The target is a DUF1659 domain-containing protein from Granulicatella, or possibly one domain of it.

Target sequence: MAKVFQKSTLEVFHMDEERGKAKRIKSLPNLVETADEEAVKEIGDALKTLMKETVSYVTVVSHYRHTIG

The site combines a helical face with a neighboring strand and loops, and the binder is a nanobody of 124 residues.

Starting binder sequence: EVQLVESGGGLVQPGGSLRLSCAASRFPLYLFDMYWVRQAPGKGLEWVSEIKSDDGDTKYPDSVKGRFTISRDNAKNTLYLQMNSLRPEDTAVYYCAADVYSDSSPDNPGDFYRGQGTLVTVSS

Modelled complex:
Amino acid sequence: MAKVFQKSTLEVFHMDEERGKAKRIKSLPNLVETADEEAVKEIGDALKTLMKETVSYVTVVSHYRHTIG
Amino acid sequence: EVQLVESGGGLVQPGGSLRLSCAASRFPLYLFDMYWVRQAPGKGLEWVSEIKSDDGDTKYPDSVKGRFTISRDNAKNTLYLQMNSLRPEDTAVYYCAADVYSDSSPDNPGDFYRGQGTLVTVSS
Repeated sequence: MAKVFQKSTLEVFHMDEERGKAKRIKSLPNLVETADEEAVKEIGDALKTLMKETVSYVTVVSHYRHTIG
Repeated sequence: EVQLVESGGGLVQPGGSLRLSCAASRFPLYLFDMYWVRQAPGKGLEWVSEIKSDDGDTKYPDSVKGRFTISRDNAKNTLYLQMNSLRPEDTAVYYCAADVYSDSSPDNPGDFYRGQGTLVTVSS
């Protein structure tokens, strides 16, 4: 089946330890498909320096279209 | 280390042109909404251009529309501001700025990350 990249979003999270839940504190659309683990780590490290809220982790959410018919 | 470094400022006569540059280190400009802001002597910060990360759309306030053009070169990780038809009231320190503010704190405009600025003086 053909898989077509549509977009990736880097999501930034703060872990609220009092509530035991993660809160998404920033969404950065348009992460390039070619961003590897090292690129994502470097972006995350930069955000830890720049954001007022504590950055606990980042996630990458990628959307691909699969043709099924 | 993360840096935004502005350059290209100087003294220019009214009606003249300047091109400002903002080189970023360890900070991929393409992923962030980017801005030029300025601060005239004794005044607050004024937004003068925006380029959106998602579609590259640009916006300008009426005070500079038609005279200023924001652009970026993602391969060089550099933001530009072309300033034409400069006026004495354009005299200011110009800053390259990135939107790093939290979605959970939308009322905190002080979350923009900016460099140290470059001085533009428009005078006869």

Numbering runs sequentially along each chain, with no antibody scheme. The target's helical face offers E42, I43, A46, L47, T49 and L50, its strand I25, K26, L28 and P29, and its loops N30, L31, V32, M51 and K52. At the start, the binder's CDR1 covers mostly hydrophobic residues, CDR2 meets target N30, and CDR3 reaches target K26 and K52. Every structure and binding outcome here comes from computation rather than measurement. Each mutant is built from, and compared with, the parent sequence, meaning the best design so far.

Do D99K, Y101D and S102E make this a better or a worse binder?

Prediction: A better binder, and all three mutations carry forward. Position 99 gives up its salt bridge to target K26, while E102 forms one in place of serine's hydrogen bonds to target I25 and E53. Position 101 turns from target K26 to K52, packing against it and hydrogen bonding to its backbone. An acid beside each lysine plausibly helps, though no single mutation can take the credit.

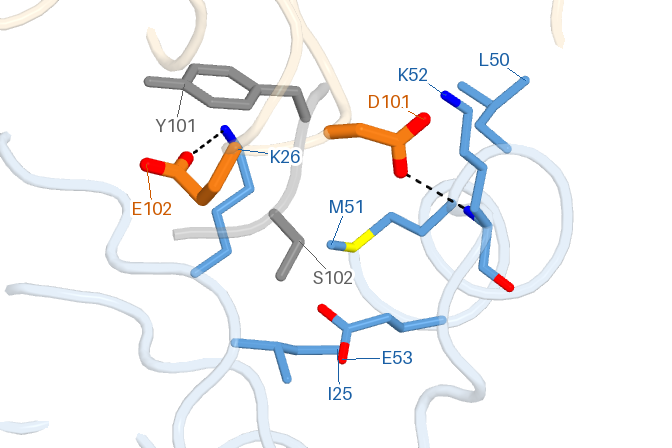
Y101D and S102E near target I25, K26, K52 and E53, with old side chains gray, new ones orange and target residues blue. These views use one predicted model apiece and draw its polar contacts as dashes; only those that persist from model to model count as bonds in the text.

Do D101Y and E102D compromise recognition of the target?

Prediction: Yes, severely. Y101 rests against target M51 and K52 but lacks aspartate's hydrogen bond to the K52 backbone. D102 loses glutamate's packing and salt bridge with target K26. The added aromatic surface apparently cannot repay these polar losses.

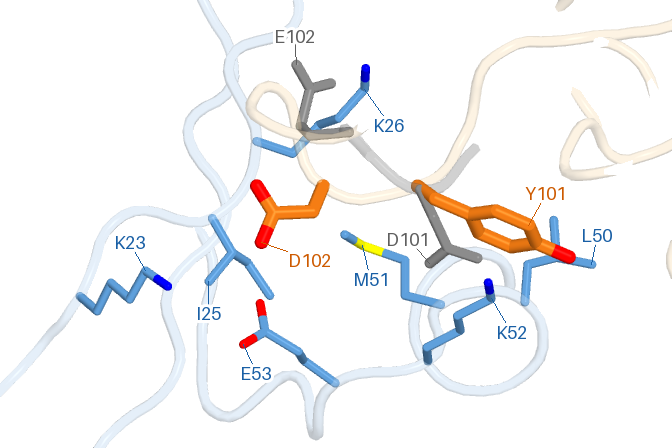
D101Y and E102D near target K26, M51 and K52.

Does the mutant with V100Q and D103E outperform the parent sequence at binding?

Prediction: No, it falls far short. Valine packs against target L50 and M51 and makes a backbone hydrogen bond to target K26. Glutamine engages target L50 and K52 instead, and binder D101 loses its hold on K52. Position 103 goes from grazing that lysine to no stable contact. A longer, polar residue at 100 may unsettle its neighbors.

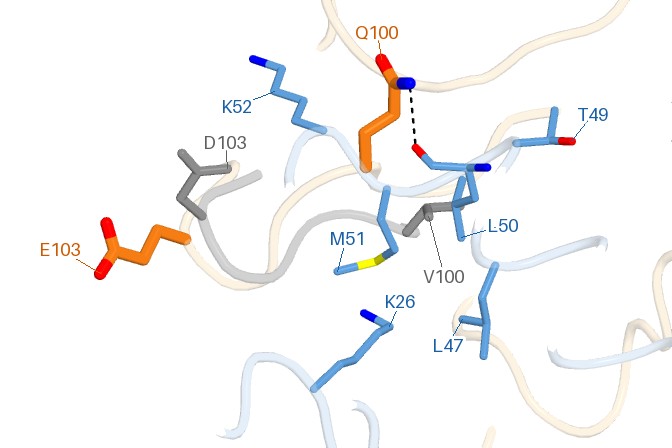
V100Q and D103E near target K26, L50, M51 and K52.

Are S53P and D54Y an upgrade for binding?

Prediction: No, a large downgrade. Both original residues make backbone hydrogen bonds to target N30, and the mutant cannot be placed reliably on the target. Proline restricts the backbone and lacks an amide hydrogen, so it may distort this turn, though the bulky tyrosine could also be responsible.

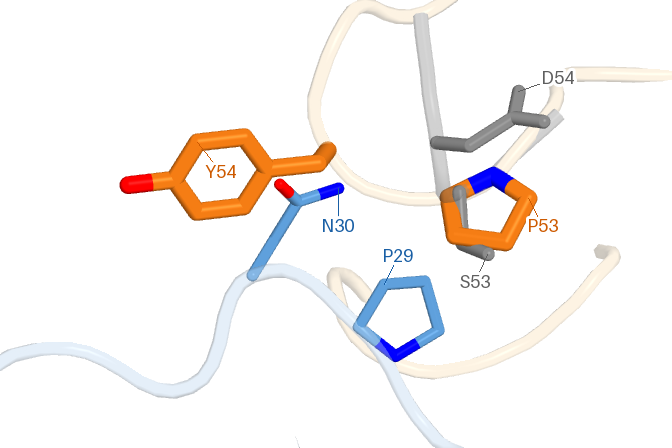
S53P and D54Y, overlaid on the parent's pose, near target P29 and N30.

Should Y30F and Y113L be avoided?

Prediction: Yes, binding drops sharply. In the parent, Y30 lies against target L31 and V32 and hydrogen bonds to the V32 backbone, while Y113 covers target L50. The mutations remove a hydroxyl at one site and an aromatic ring at the other. With the mutant's placement uncertain, either loss could matter.

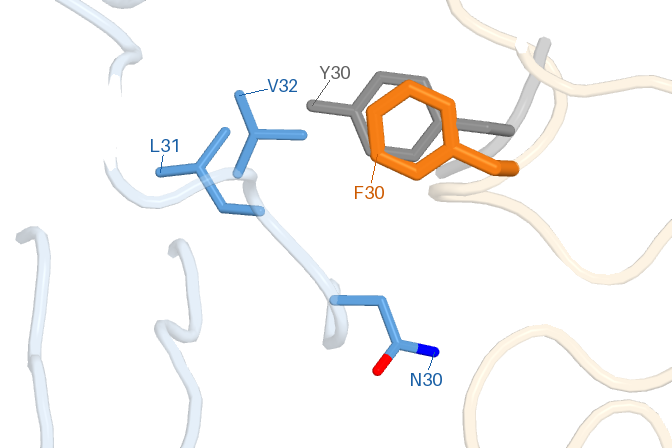
Y30F near target N30, L31 and V32.

Suppose F27W, Y30V and F32W are present. Does this become a poorer binder?

Prediction: Yes, a much poorer one. The parent's F27 touches target L50, its Y30 target L31 and V32, and its F32 target K26, L28 and L47. No dependable pose emerges for the mutant. The tryptophans may crowd the interface, and valine may leave a gap.

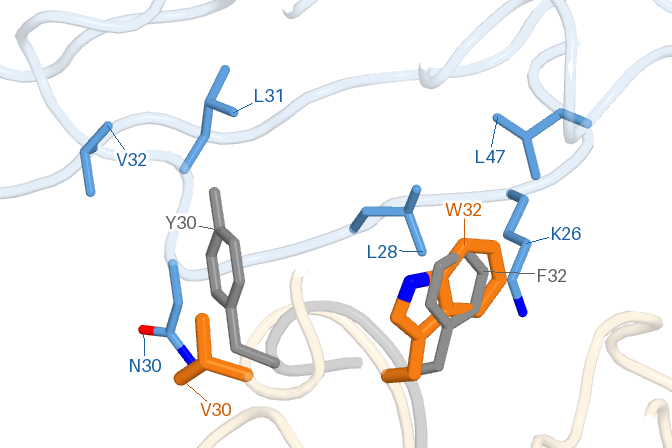
Y30V and F32W near target K26, L28, V32 and L47.

Do D54E, D101Y and D111L give a better or a worse binder?

Prediction: A far worse one. E54 keeps the backbone hydrogen bond to target N30, and L111 drops a marginal contact with target K52. Y101 retains aspartate's interactions with that lysine and adds target M51 and E53, although binder F32 leaves target K26. These contacts do not explain so large a fall, but removing two acids near a lysine might.

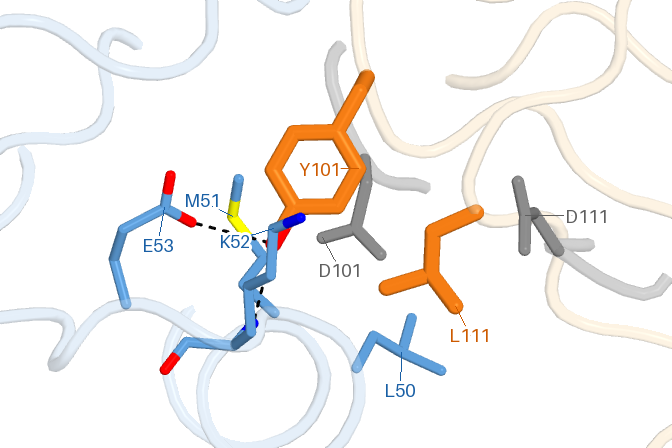
D101Y and D111L near target M51, K52 and E53.

Do R26Y, K99D and E102Y compromise recognition?

Prediction: Yes, greatly. Y26 loses arginine's salt bridge to target E42 and only brushes target A46. D99 regains its salt bridge to target K26, but Y102 leaves that lysine for target I25 and E53, and binder V100 loses its hydrogen bond to K26. CDR3 thus drifts back toward its starting contacts, which may contribute to the decline.

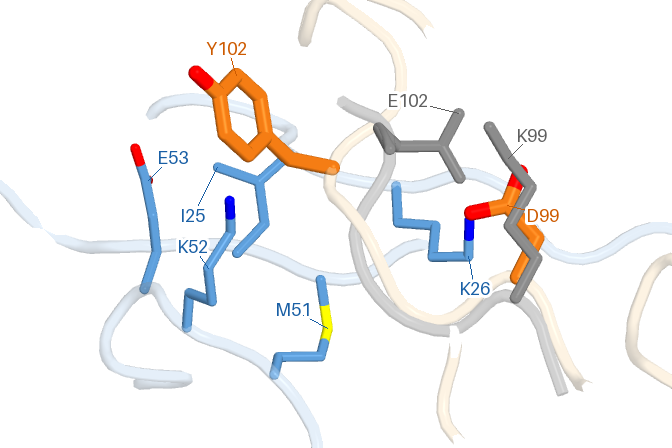
K99D and E102Y near target I25, K26 and E53.

Does the mutant with D54E and D111A outperform the parent sequence?

Prediction: Yes, it does, and both mutations carry forward. The longer E54 adds packing against target P29 while keeping the backbone hydrogen bond to target N30. A111 sheds only a faint contact with target K52. Binder K99 gains a backbone hydrogen bond to target K26, where E102 loses packing but keeps its salt bridge. D54E also appears in a much poorer mutant, so its companions evidently matter.

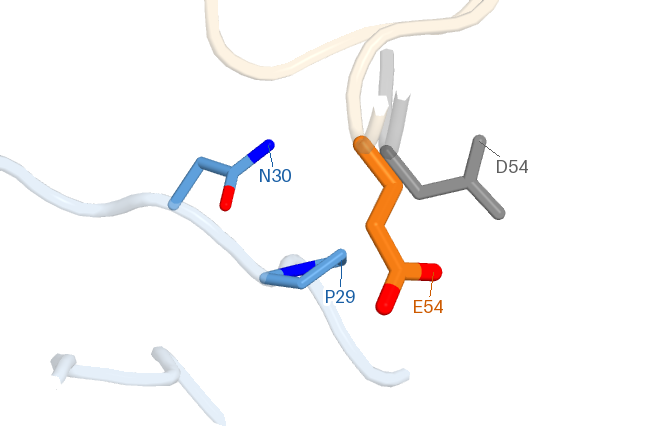
D54E near target P29 and N30.

Are Y30F and D101G an upgrade over the parent sequence?

Prediction: No, a steep downgrade, with no trustworthy pose. Phenylalanine lacks the hydroxyl with which Y30 can bond to the target V32 backbone, and glycine removes the side chain lying against target M51 and K52. Y30F again accompanies a loss, but extra flexibility in CDR3 is also a possible cause.

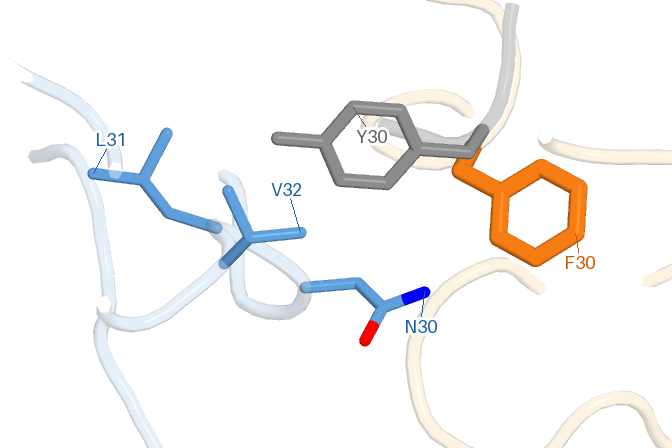
Y30F beside target N30, L31 and V32.

Should E102S and D103G be avoided?

Prediction: Yes, binding falls a long way. The parent's E102 and D103 form salt bridges to target K26 and K52, respectively. S102 merely grazes target I25, and G103 makes no lasting contact. Losing both charge pairs is the likeliest explanation.

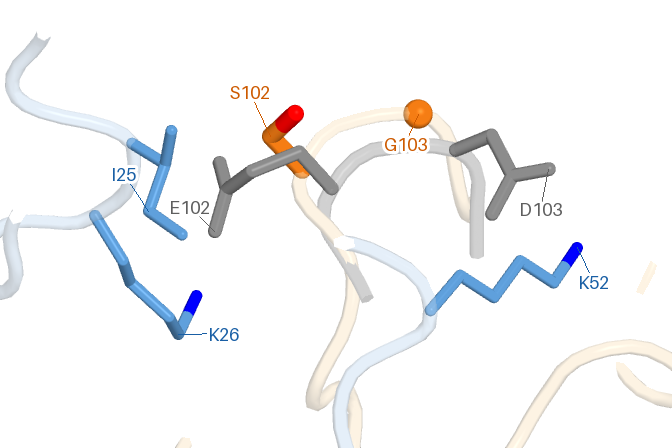
E102S and D103G near target I25, K26 and K52.

Suppose the binder carries P28A and S53R. Is it a poorer binder?

Prediction: Yes, far poorer. P28 normally sits against target I43, and S53 makes a backbone hydrogen bond to target N30. Alanine may loosen CDR1 and arginine may crowd CDR2, but the mutant's position is too uncertain to tell.

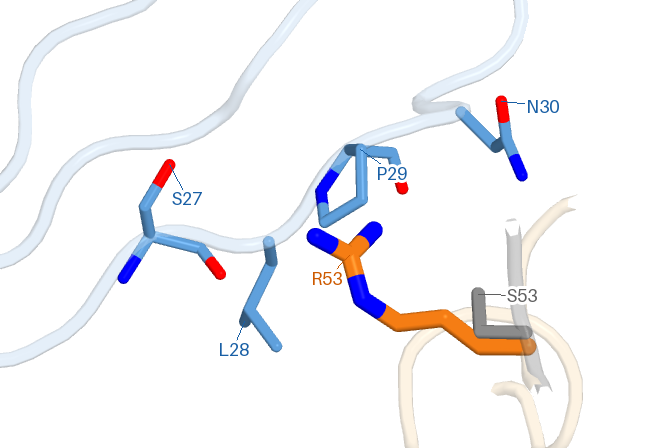
S53R, overlaid on the parent's pose, near target S27, L28, P29 and N30.

Do F32I, E102D and D103L make the binder better or worse?

Prediction: Much worse. Where phenylalanine spans target K26, L28 and L47, isoleucine reaches only L28. D102 preserves the salt bridge to target K26, while L103 replaces the one to target K52 with simple packing. Binder F27 gains contacts along the helix, apparently too little to offset the lost ring and charge.

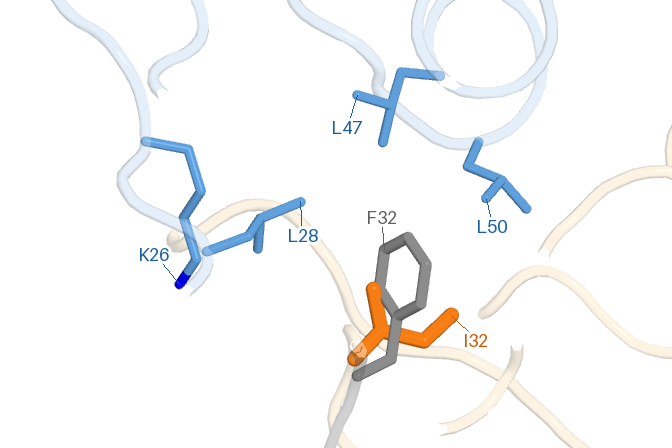
F32I near target K26, L28, L47 and L50.

Do R26K, L31W and S53N compromise recognition of the target?

Prediction: Yes, heavily, and the mutant has no well-defined placement. In the parent, R26 pairs with target E42, binder L31 nestles against target L31 and I43, and S53 bonds to target N30. Tryptophan may be too large for that hydrophobic patch, though the other mutations cannot be excluded.

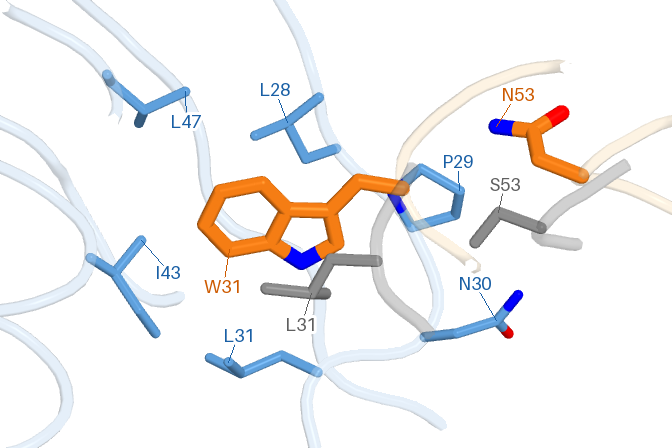
L31W and S53N near target L28, N30, L31 and I43.

Does the mutant with D57S and D101Y outperform the parent sequence?

Prediction: No, it underperforms by a wide margin. Position 57 has no persistent target contact before or after. Y101 still lies against target M51 and K52, but its hydrogen bond moves from the backbone of K52 to that of target L50. Binder R26 also loses its salt bridge, and F32 and E54 lose some packing. Suspicion falls mainly on D101Y, although both mutations remove negative charge.

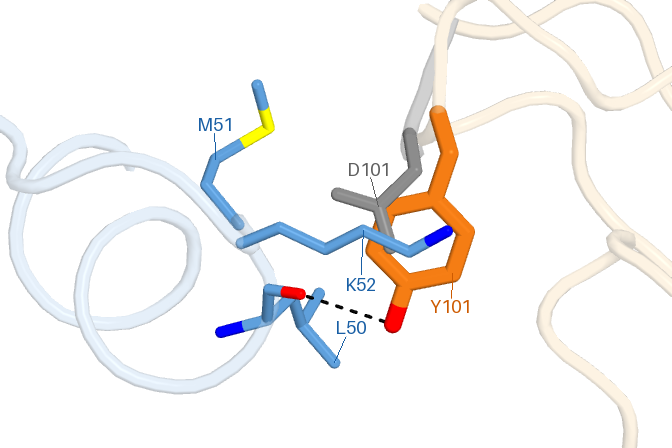
D101Y near target L50, M51 and K52.

Are L31F, D101F and D103S an upgrade for binding?

Prediction: No, a major downgrade. The mutations enlarge the side chain facing target L31 and I43 and remove both acids that engage target K52. Crowding and lost charge pairing are reasonable guesses, but there is no reliable pose to check them against.

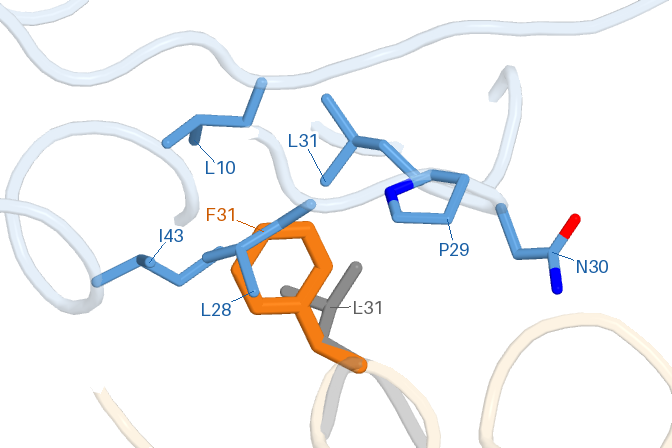
L31F, overlaid on the parent's pose, near target L28, L31 and I43.

Should L29I and L31I be avoided?

Prediction: No, they boost binding, and both carry forward. Neither residue at 29 touches the target consistently. I31 keeps leucine's contacts with target L31 and I43 and adds target L28, while binder V2 and P28 gain packing against target T49 and E42, respectively. A closer fit seems to outweigh the loss of binder R26's salt bridge and of Y30's hydrogen bond and part of its packing.

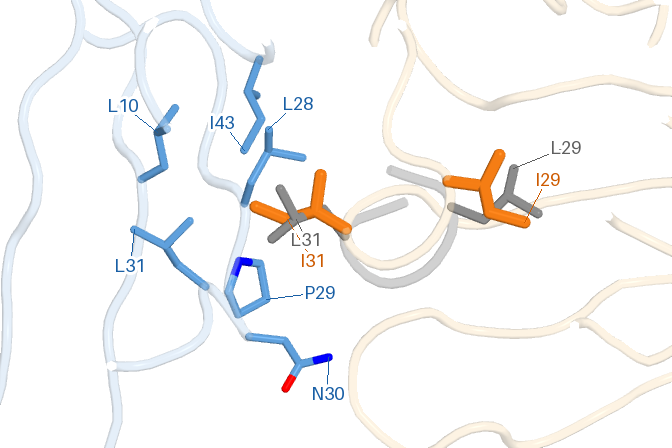
L29I and L31I near target L28, L31 and I43.

Suppose R26H and D101S are introduced. Does this become a poorer binder?

Prediction: Yes, much poorer. Histidine, like the arginine it replaces, only skims target E42 and A46. S101 gives up aspartate's hold on target M51 and K52 for a slight touch on target K26, and binder D103 loses its salt bridge to K52. The contacts point toward position 101 without isolating it.

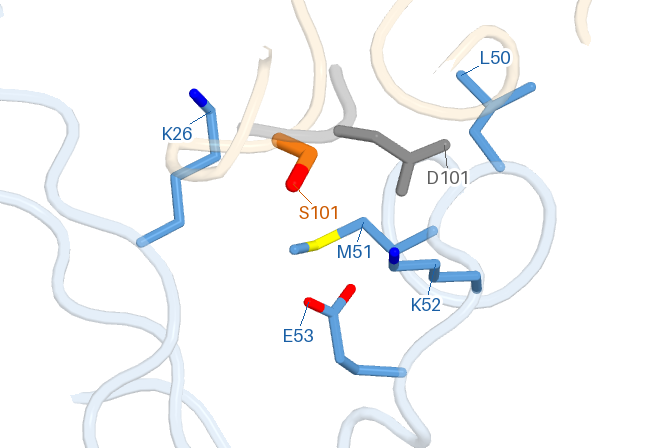
D101S near target K26, M51 and K52.

The best design overall carries L29I, L31I, D54E, D99K, Y101D, S102E and D111A. It is predicted to bind far better than the starting design, with a confidently modelled interface.

Final binder sequence: EVQLVESGGGLVQPGGSLRLSCAASRFPIYIFDMYWVRQAPGKGLEWVSEIKSEDGDTKYPDSVKGRFTISRDNAKNTLYLQMNSLRPEDTAVYYCAAKVDEDSSPDNPGAFYRGQGTLVTVSS

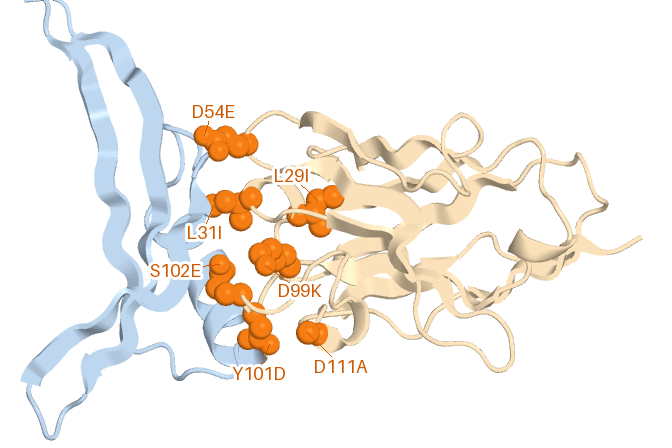
The final complex, with the target pale blue, the binder pale orange and side chains that differ from the start as orange spheres.

What, then, does this target want from a binder? The predictions favor closely fitted hydrophobic side chains over its nonpolar surface. Binder I31 meets target L28, L31 and I43, and the ring of F32 spans target L28 and L47. Binder V2, F27, V100 and Y113 gather around target L50, while P28 rests on target E42 and I43, and Y30 on target V32. In CDR2, a small S53 makes a backbone hydrogen bond to target N30, and E54 reaches target P29.

They also favor acids in CDR3 facing the target's lysines: binder E102 at target K26, and binder D101 and D103 at target K52. They disfavor mutants that remove these acids, put larger aromatics at binder positions 27, 31 or 32, shrink F32, or replace P28, Y30, S53 or V100. Because the mutations come in groups, these cautions apply most firmly to the combinations tried.